Designing an antibody Fv against a DUF1905 domain-containing protein

The target is a DUF1905 domain-containing protein from Paenibacillaceae.

Target sequence: MKIYRYKAEILKHDSMDAAYVTFPYSVEEEFSTKGQVKVKAIFDNTVEYRGSLANMGIGYHCLGITKKIRELIGKQPGDEISVEIQADNEPRIVDIPSDLEIQLQSHELTEVFSRLSYTKRKEYVEAVTSAKKPETRNNRITKVINDLK

Starting Fv, numbered sequentially along each chain: VH: DVQLQESGPSLVKPSQTLSLTCSVTGDPINLKAWSWIRKFPGNRLEYMGYVFLLGFTNYNPSLKSRISITRDTSKNQYYLDLNSVTTEDTATYYCANGAYDYWGQGTLVTVSA VL: DIVLTQSPATLSVTPGNSVSLSCRASQSMGRLIHWYQQKSHESPRLLIKFVKTRESGIPSRFSGSGSGTDFTLSINSVETEDFGMYFCQQGQSKKFTFGGGTKLEIK

Predicted starting complex, target first:
């Protein structure tokens, strides 16, 4: 299993409450997919985290970093961290669409969502992905966020 | 095939707001990132910002106090508003997708009294 | 802020010869360095992403290399269609800075 080690700046979108680091490799080349990749990460050689490389639609993938994790490593947007990443072979995978993942990250609900049962995670994701209109999809994402707060 | 086309005024007076539209065909805009880039006289390129999922944005910090990028998914369009322009904002304005593999043809906007 | 300095500003070349275009970063960089071509009266075109990965449809005479602070776009056997501006760009910071460009022109 390949392990990726690099330094990255902690970044934050202007209109989002969550931070992230960019994955500095082509996920398509490394993993033969354009979608998200489940990963295990170690930040600053000390703090373990399980998350996903999410496609940002800007030419690369990013790994979200929750406020709790930033507090454990003692760093914030603008700071540099050491990142170690490898693929995570998680059983019973539910693929989270990028827009739902971003909202979960921005409200720091990614861990809460991950602790839900497989069935409940699948139900939430399917409620979002089955929406045909953007407005309906956004409303369903908002409902997921509110349910988990 | 994805196509992007800029539209808007070619002349704007100083202190006014520059407003441009990018019309996208061949791909729905709602689940992807969409950017504005400009090229100044003298061939310098500048990233301005993008709009992303659910209307989230990222702006070049040098423009953050003056820029707004919004979208209308029902029209498959996204927009640039740049407030309080000066002659230094004279440039060719491009829309592009987030990965920069599709660009509009560009529109020259001159800021002049 | 990351500053990308491209050199030379102008490069005159006879078609058939090979050239190298330099992009130097003000700090050590990862792999989020990309190269664009812009011909007269055209929009920019992405050539190379992640230092060395050619975009689909880009001829094999274009290649990228480098690490740290120094990155290079190489064009083997320049063709007449290659004349124009070349820009590097970084995706590591939110500013997504472009270099100042190199003009490739006929000698």
């Amino acid at each position: 299993m390949k392990i990726y080690r690099y330094k990255a700046e902690i970044l934050k979108h202007d209109s989002m409450d969550a931070a992230y680091v960019t994955f500095p490799y082509s996920v398509e080349e490394e993993f033969s997919t354009k979608g998200q990749v489940k990963v295990k990460a170690i930040f600053d050689n000390t703090v373990e985290y399980r998350g996903s490389l999410a496609n940002m639609g800007i030419g690369y993938h990013c790994l979200g970093i929750t406020k709790k994790i930033r507090e454990l490593i003692g760093k914030q947007p603008g700071d540099e961290i050491s990142v170690e990443i490898q693929a995570d072979n998680e059983p019973r995978i539910v693929d989270i669409p990028s827009d739902l993942e971003i909202q979960l990250q921005s409200h720091e609900l990614t861990e809460v969502f991950s602790r839900l049962s497989y069935t409940k995670r699948k139900e939430y994701v399917e409620a979002v992905t089955s929406a045909k209109k953007p407005e309906t999809r956004n409303n369903r994402i908002t409902k997921v966020i509110n349910d988990l707060k | 095939d994805v196509q992007l086309q800029e539209s808007g005024p070619s002349l704007v007076k100083p202190s006014q707001t520059l407003s441009l539209t990018c019309s996208v065909t061949g791909d729905p805009i709602n689940l992807k990132a969409w950017s504005w880039i400009r090229k100044f006289p003298g061939n310098r390129l500048e990233y301005m910002g993008y709009v992303f999922l659910l209307g989230f944005t990222n702006y070049n910090p040098s423009l953050k106090s003056r820029i707004s990028i919004t979208r209308d998914t029902s029209k498959n369009q996204y927009y640039l508003d740049l407030n309080s322009v000066t002659t230094e904002d004279t440039a060719t304005y491009y829309c592009a997708n987030g990965a920069y593999d599709y660009w509009g043809q560009g529109t020259l906007v001159t800021v002049s009294a | 802020d990351i500053v990308l300095t491209q050199s030379p500003a102008t490069l005159s070349v006879t078609p058939g010869n090979s050239v190298s275009l330099s992009c130097r970063a003000s700090q050590s960089m990862g792999r989020l360095i990309h190269w664009y071509q812009q011909k007269s009266h055209e929009s920019p075109r992405l050539l190379i992403k992640f230092v060395k990965t050619r975009e689909s449809g880009i001829p094999s005479r274009f290649s990228g290399s480098g690490s740290g602070t120094d990155f290079t776009l190489s064009i083997n056997s320049v063709e007449t269609e290659d004349f124009g501006m070349y820009f590097c760009q970084q995706g590591q910071s939110k500013k997504f800075t472009f270099g100042g460009g190199t003009k490739l022109e006929i000698k």

All structures and binding effects described here are computed predictions rather than measurements.

1. The first variant makes the edits H:F52L and L:R31Q (H: and L: mark the binder's heavy and light chains; unprefixed residues are the target's). Predicted binding improves. In CDR-H2, H:F52 lay against M56 and I102, whereas the smaller leucine meets H13. In CDR-L1, L:R31 hydrogen-bonded to the P24 backbone; the neutral glutamine bonds there through its own backbone and keeps the contact with Y25. Either edit could supply the gain, and both enter the current lead.

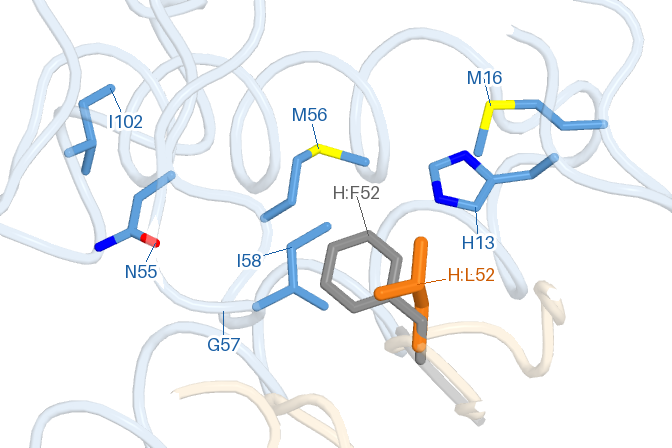
H:F52L near target H13, M56 and I102, with the old side chain gray, the new one orange and target residues blue. Throughout, dashed lines are the polar contacts of just the one model drawn; the text goes by what most predictions agree on, which may be fewer bonds.

2. There is reason to expect that H:N58Y with L:Q31W makes binding much weaker. H:N58, in CDR-H2, only grazed H13 and D14, while L:Q31 sat against P24 and Y25. The variant has no reliable pose, so its contacts are unknown. Two large rings may crowd these target loops, but the current lead stays without either.

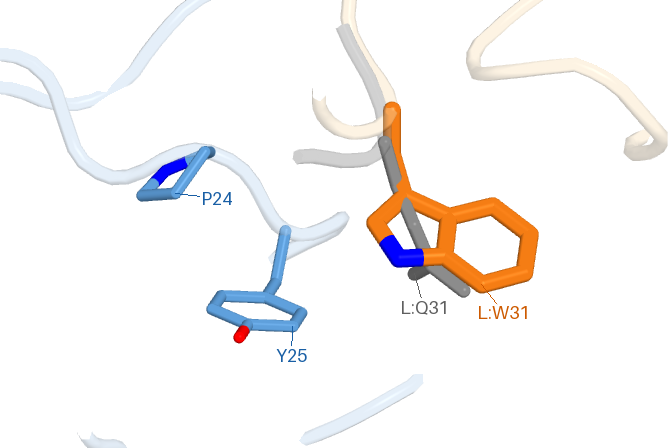
L:Q31W beside target P24 and Y25.

3. For H:K32D with H:F56Y, the binding outlook is likely positive. H:K32 had no stable partner, and the oppositely charged aspartate only brushes G57. In CDR-H2, H:Y56 keeps the phenylalanine's contacts with S15 and M16 and adds H13, while L:H34 gains packing and a hydrogen bond with Y60. Tyrosine may suit this partly polar loop by adding a hydroxyl to the ring, though neither edit is tested alone. Both are carried forward.

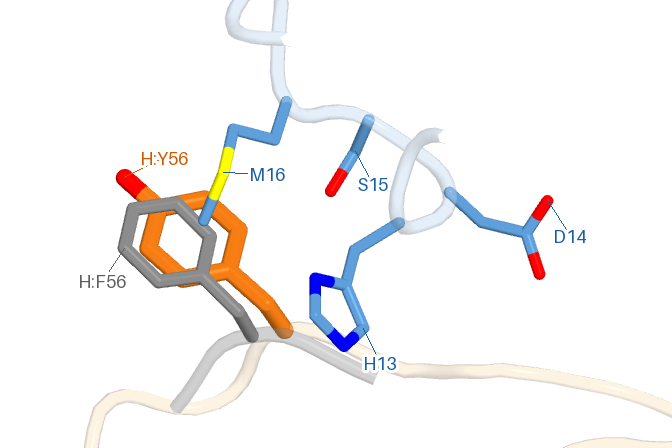
H:F56Y beside target H13, D14, S15 and M16.

4. Combining H:Y56M and L:L32E is expected to lower affinity sharply. No dependable pose emerges. The first edit removes the ring that lay against H13, S15 and M16. The second puts a charge where the CDR-L1 leucine touched T22, P24 and Y60. Burying a carboxylate on such a largely nonpolar patch is usually costly, which could contribute. Neither edit is kept.

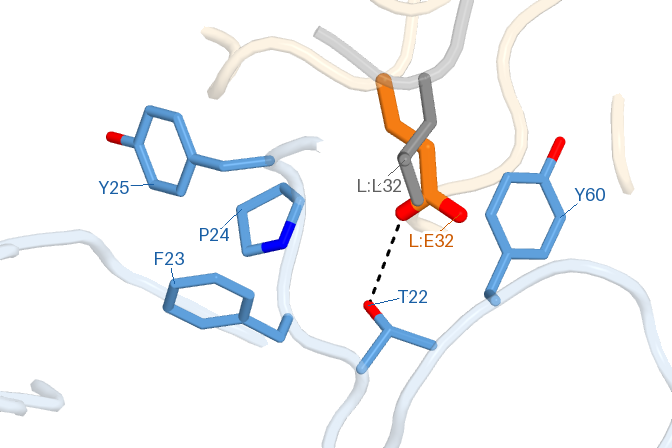
L:L32E near target T22, P24 and Y60.

5. Predicted binding after H:G98F and L:F50L deteriorates greatly. H:G98, in CDR-H3, lay just within reach of G57, I58 and G59, where a phenyl ring may not fit. L:F50, in CDR-L2, rested against Y25, S26 and Y60, and leucine lacks its flat aromatic face. The model cannot place this variant with confidence, so both explanations are tentative, and the current lead stands.

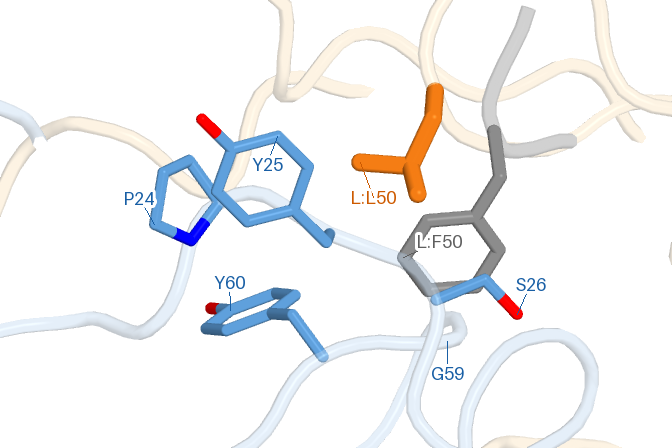
L:F50L near target Y25, S26 and Y60.

6. H:T57I together with L:F96A should, by prediction, make binding much weaker. H:I57 preserves the threonine's backbone hydrogen bond with D14 and adds packing and a backbone bond with S15. In CDR-L3, alanine gives up the light touch of L:F96 on Y60. Elsewhere, H:Y50 and H:L52 both lose hold of H13, suggesting a shift in pose that the new contacts cannot repay. The pair is dropped.

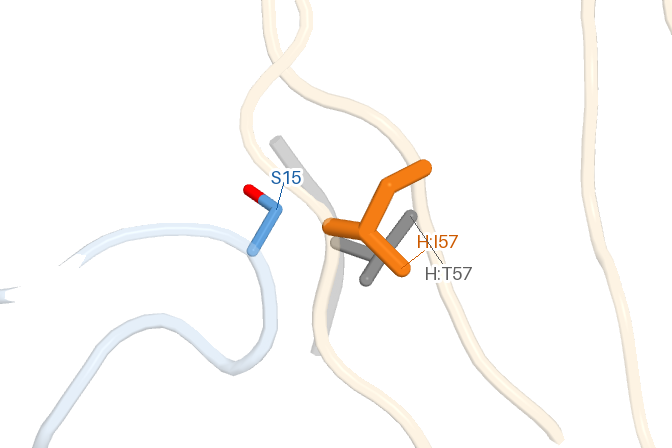
H:T57I beside target S15, with the old binder laid onto the new pose.

7. With H:L52P and L:G91S, the binding outlook is likely very negative. H:L52 leaned on H13, and L:G91, in CDR-L3, skimmed Y60; the variant yields no trustworthy pose. Proline restricts the backbone and removes its amide hydrogen, and replacing glycine also limits the shapes a loop can take. Either could distort a binding loop, and neither is retained.

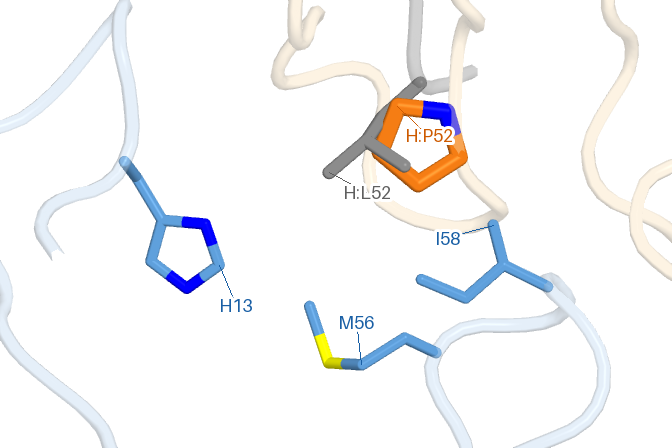
H:L52P near target H13, M56 and I58.

8. L:Q90V alone is expected to lower affinity. This CDR-L3 glutamine hardly reached Y60, and valine has no lasting target contact. L:Q92 gains contacts with L11 and T22, but L:H34 loses its packing and hydrogen bond with Y60. The glutamine may therefore act indirectly, supporting the arrangement of its neighbors. It stays in the current lead.

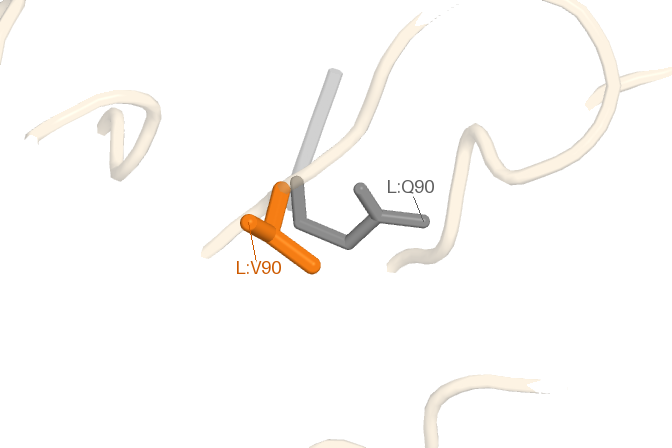
L:Q90V, with no target residue close enough to be drawn.

9. Modelled binding after L:G30V improves. The CDR-L1 glycine scarcely met P24, whereas valine sits against both P24 and Y6, and L:F50 now reaches P24 too. The gain comes despite losing the L:Q31 backbone bond to P24 and the H:Y56 contact with S15. A compact hydrophobic side chain plausibly fills unused space beside the two target rings. The edit joins the current lead.

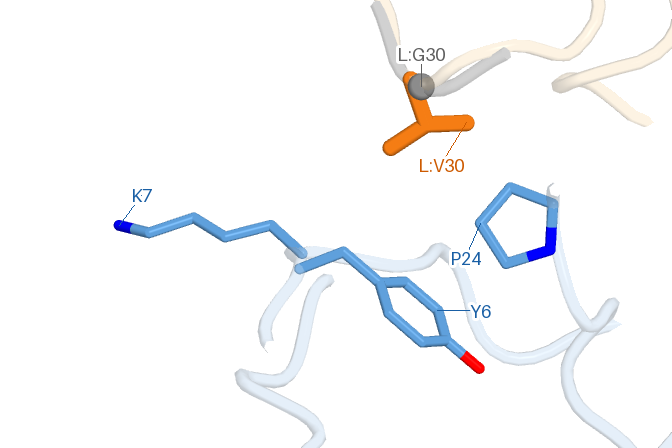
L:G30V near target Y6, K7 and P24, with the old binder laid onto the new pose.

10. There is reason to expect that H:Y50F with L:T53M leaves binding about as strong as before. Without its hydroxyl, H:F50 keeps I58 but loses H13. In CDR-L2, methionine trades the threonine's hydrogen bond and packing with E29 for contact with S26. One H:T57 bond to D14 also goes, as does the L:F50 contact with P24. New hydrogen bonds from H:N58 to H13 and from the H:T57 backbone to S15 may compensate. The current lead is unchanged.

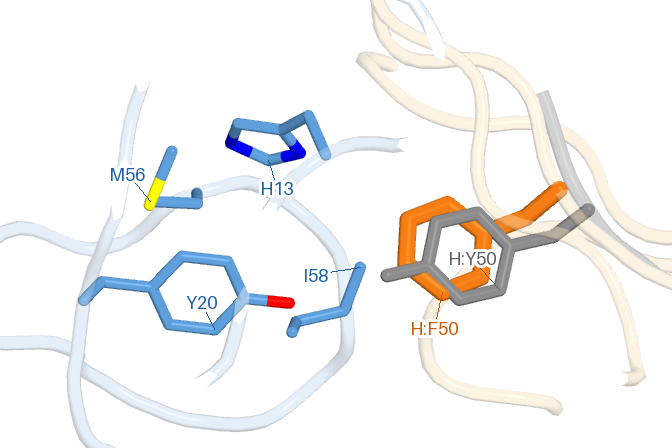
H:Y50F near target H13, Y20, M56 and I58.

11. For H:Y56R with H:G98A, the predicted outlook is strongly negative. Arginine keeps the tyrosine's contact with M16 but not H13, while alanine firms up the glycine's faint contact with I58. H:Y50 also releases H13, and H:T57 loses its backbone bond with D14. A flexible, charged side chain may support this loop less well than a ring, although the added methyl could also displace the binder. Both edits are discarded.

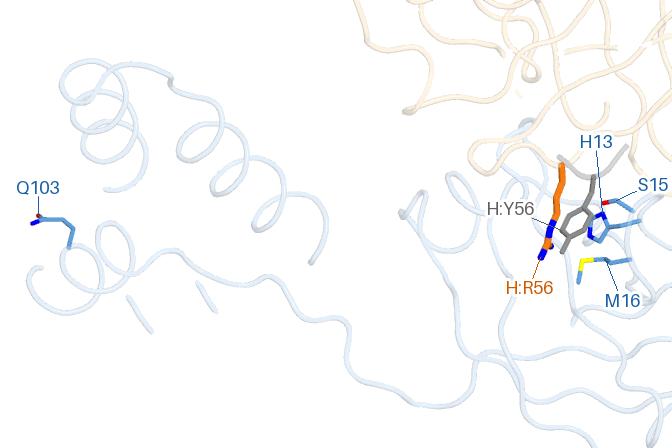
H:Y56R near target H13, S15 and M16.

12. L:F50M is expected to lower affinity substantially. Methionine still touches Y25, S26 and Y60 but misses P24, and H:Y56 regains S15. So small a change in contacts does not fully explain the drop. The likely inference is that a rigid aromatic face fits among these proline and tyrosine rings better than a flexible chain does. L:F50 remains.

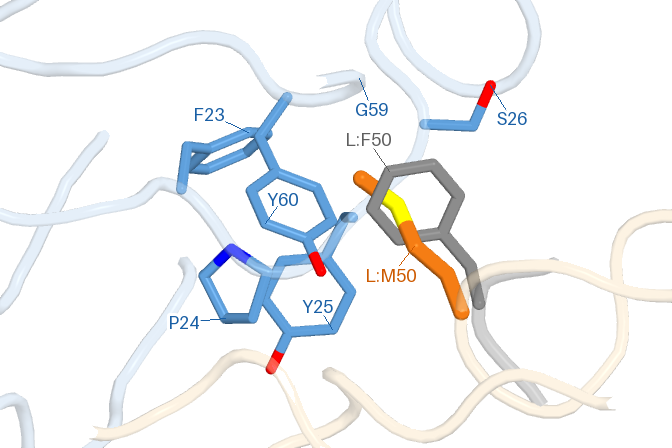
L:F50M among target P24, Y25, S26 and Y60.

13. Predicted binding after H:L53N remains comparable. This CDR-H2 leucine made only marginal contact with P134, and asparagine makes none that persists. The salt bridge between framework residue H:K64 and D14 also disappears. Neither interaction seems essential here, but with no gain the current lead is retained.

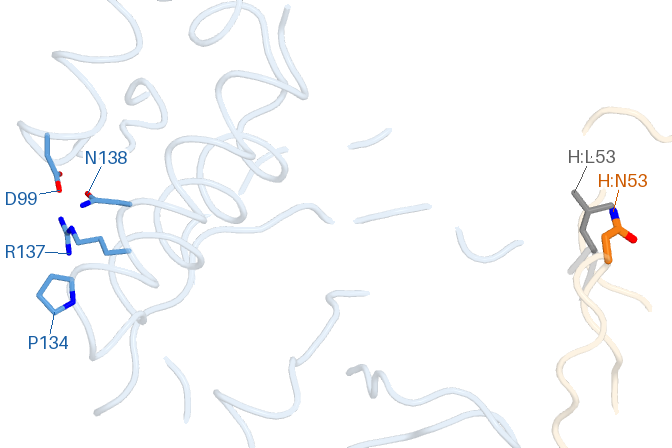
H:L53N near target D99, P134, R137 and N138.

14. There is reason to expect that L:F50S makes binding far weaker. The ring spanned P24, Y25, S26 and Y60, while the small, polar serine only brushes S26. L:Q31 gains hydrogen bonds to the P24 and S26 backbone, but L:V30 swaps Y6 for Y25, L:L32 loses T22, and L:H34 loses its bond to Y60. The new bonds apparently cannot replace the aromatic packing, and the edit is set aside.

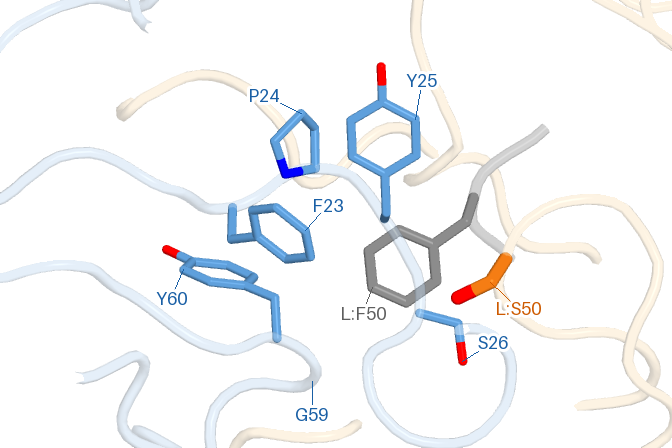
L:F50S among target P24, Y25, S26 and Y60.

15. With L:L32F and L:T53V, the binding outlook is likely negative. Phenylalanine keeps the leucine's contacts with T22, P24 and Y60 and adds F23. Valine stays against E29 but lacks the hydroxyl to bond with it. Variant 10 lost that bond with no net predicted cost, so the contacts do not settle the cause; the larger ring might fit less comfortably. Neither edit is carried forward.

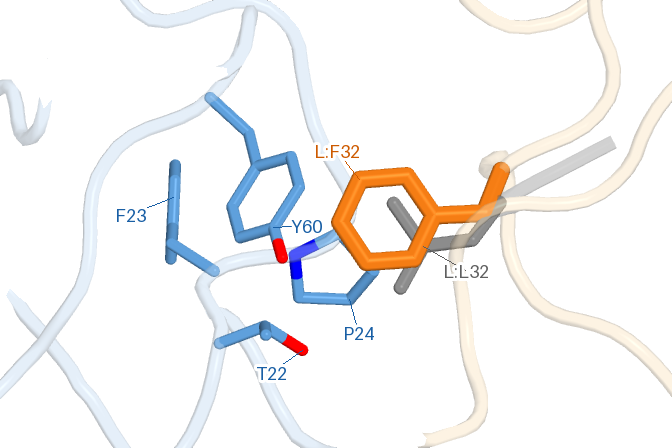
L:L32F beside target T22, F23, P24 and Y60.

16. H:Y59N combined with L:F50L is expected to lower affinity greatly. In CDR-H2, H:N59 turns a slight contact with D14 into a backbone hydrogen bond, although the H:K64 salt bridge goes. L:L50 keeps Y25 and S26 but loses P24 and Y60. The edits are not separated, but the result agrees with the single replacements of L:F50 and points again to the missing ring. The current lead holds.

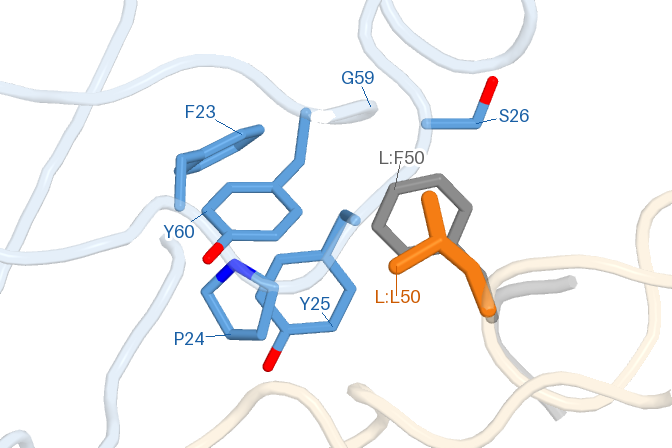
L:F50L among target P24, Y25, S26 and Y60.

17. Predicted binding after L:M29V and L:Q92F improves. L:M29 had no regular target contact, and valine only grazes P24. In CDR-L3, L:Q92 just reached L11, whereas phenylalanine lies across Y6, A8, T22 and P24. L:V30 adds Y25 and L:Q31 recovers its backbone bond with P24, while L:L32 loses T22 and L:H34 leaves Y60. Covering this largely nonpolar patch is a plausible source of the gain, though the ring is not tested alone. Both edits are kept.

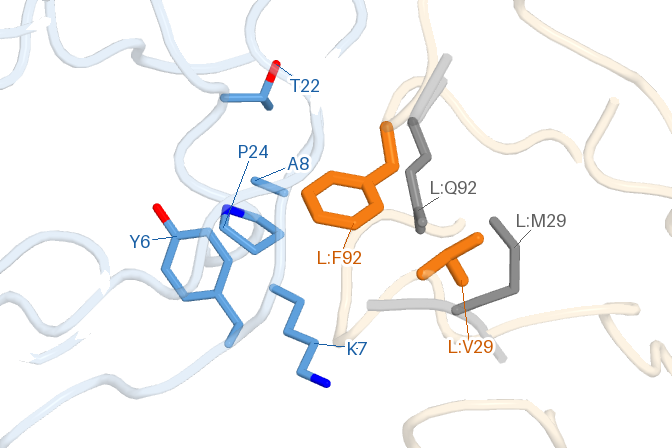
L:Q92F and L:M29V near target Y6, A8, T22 and P24.

Variant 17 is the best design overall, with a confidently modelled interface and predicted binding far better than at the start. It carries H:K32D, H:F52L, H:F56Y, L:M29V, L:G30V, L:R31Q and L:Q92F.

Final Fv: VH: DVQLQESGPSLVKPSQTLSLTCSVTGDPINLDAWSWIRKFPGNRLEYMGYVLLLGYTNYNPSLKSRISITRDTSKNQYYLDLNSVTTEDTATYYCANGAYDYWGQGTLVTVSA VL: DIVLTQSPATLSVTPGNSVSLSCRASQSVVQLIHWYQQKSHESPRLLIKFVKTRESGIPSRFSGSGSGTDFTLSINSVETEDFGMYFCQQGFSKKFTFGGGTKLEIK

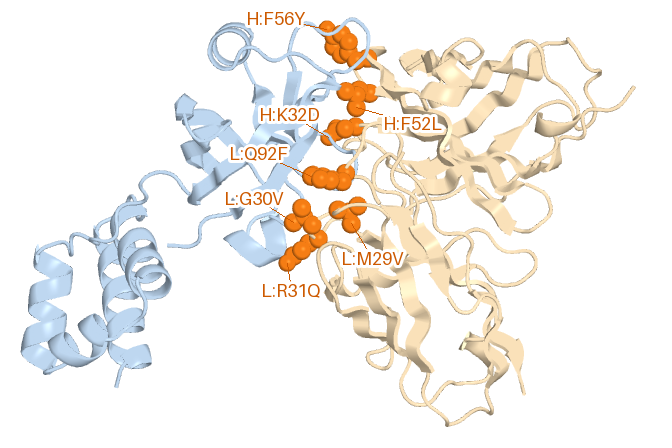
The final complex, with the target pale blue, the binder pale orange and side chains that differ from the start as orange spheres.

The predictions favor a light chain that covers the target's Y6, P24, Y25 and Y60 with well-fitted hydrophobic side chains. The clearest preferences, each tested alone, are the aromatic ring of L:F50, a compact valine at L:30 and a supporting glutamine at L:90. The best design also has a ring at L:92 and leucine at L:32, with backbone bonds from L:Q31 to P24 and from L:G91 to Y60.

On the heavy chain, they favor holding the target loop from H13 to M16 with H:Y50, H:L52, an aromatic residue at H:56 and the backbone of H:T57. H:L53, the H:K64 salt bridge and the L:T53 bond to E29 appear more negotiable.

Above all, the predictions argue against replacing L:F50 with a nonaromatic residue. From paired edits, and so less certainly, they also discourage charge at L:32 or H:56, proline at H:52, large rings at L:31 or H:58, and replacing the glycines at H:98 and L:91. Extra contacts are a poor guide when they come at the expense of those at H13 or Y60 and of a good fit around P24.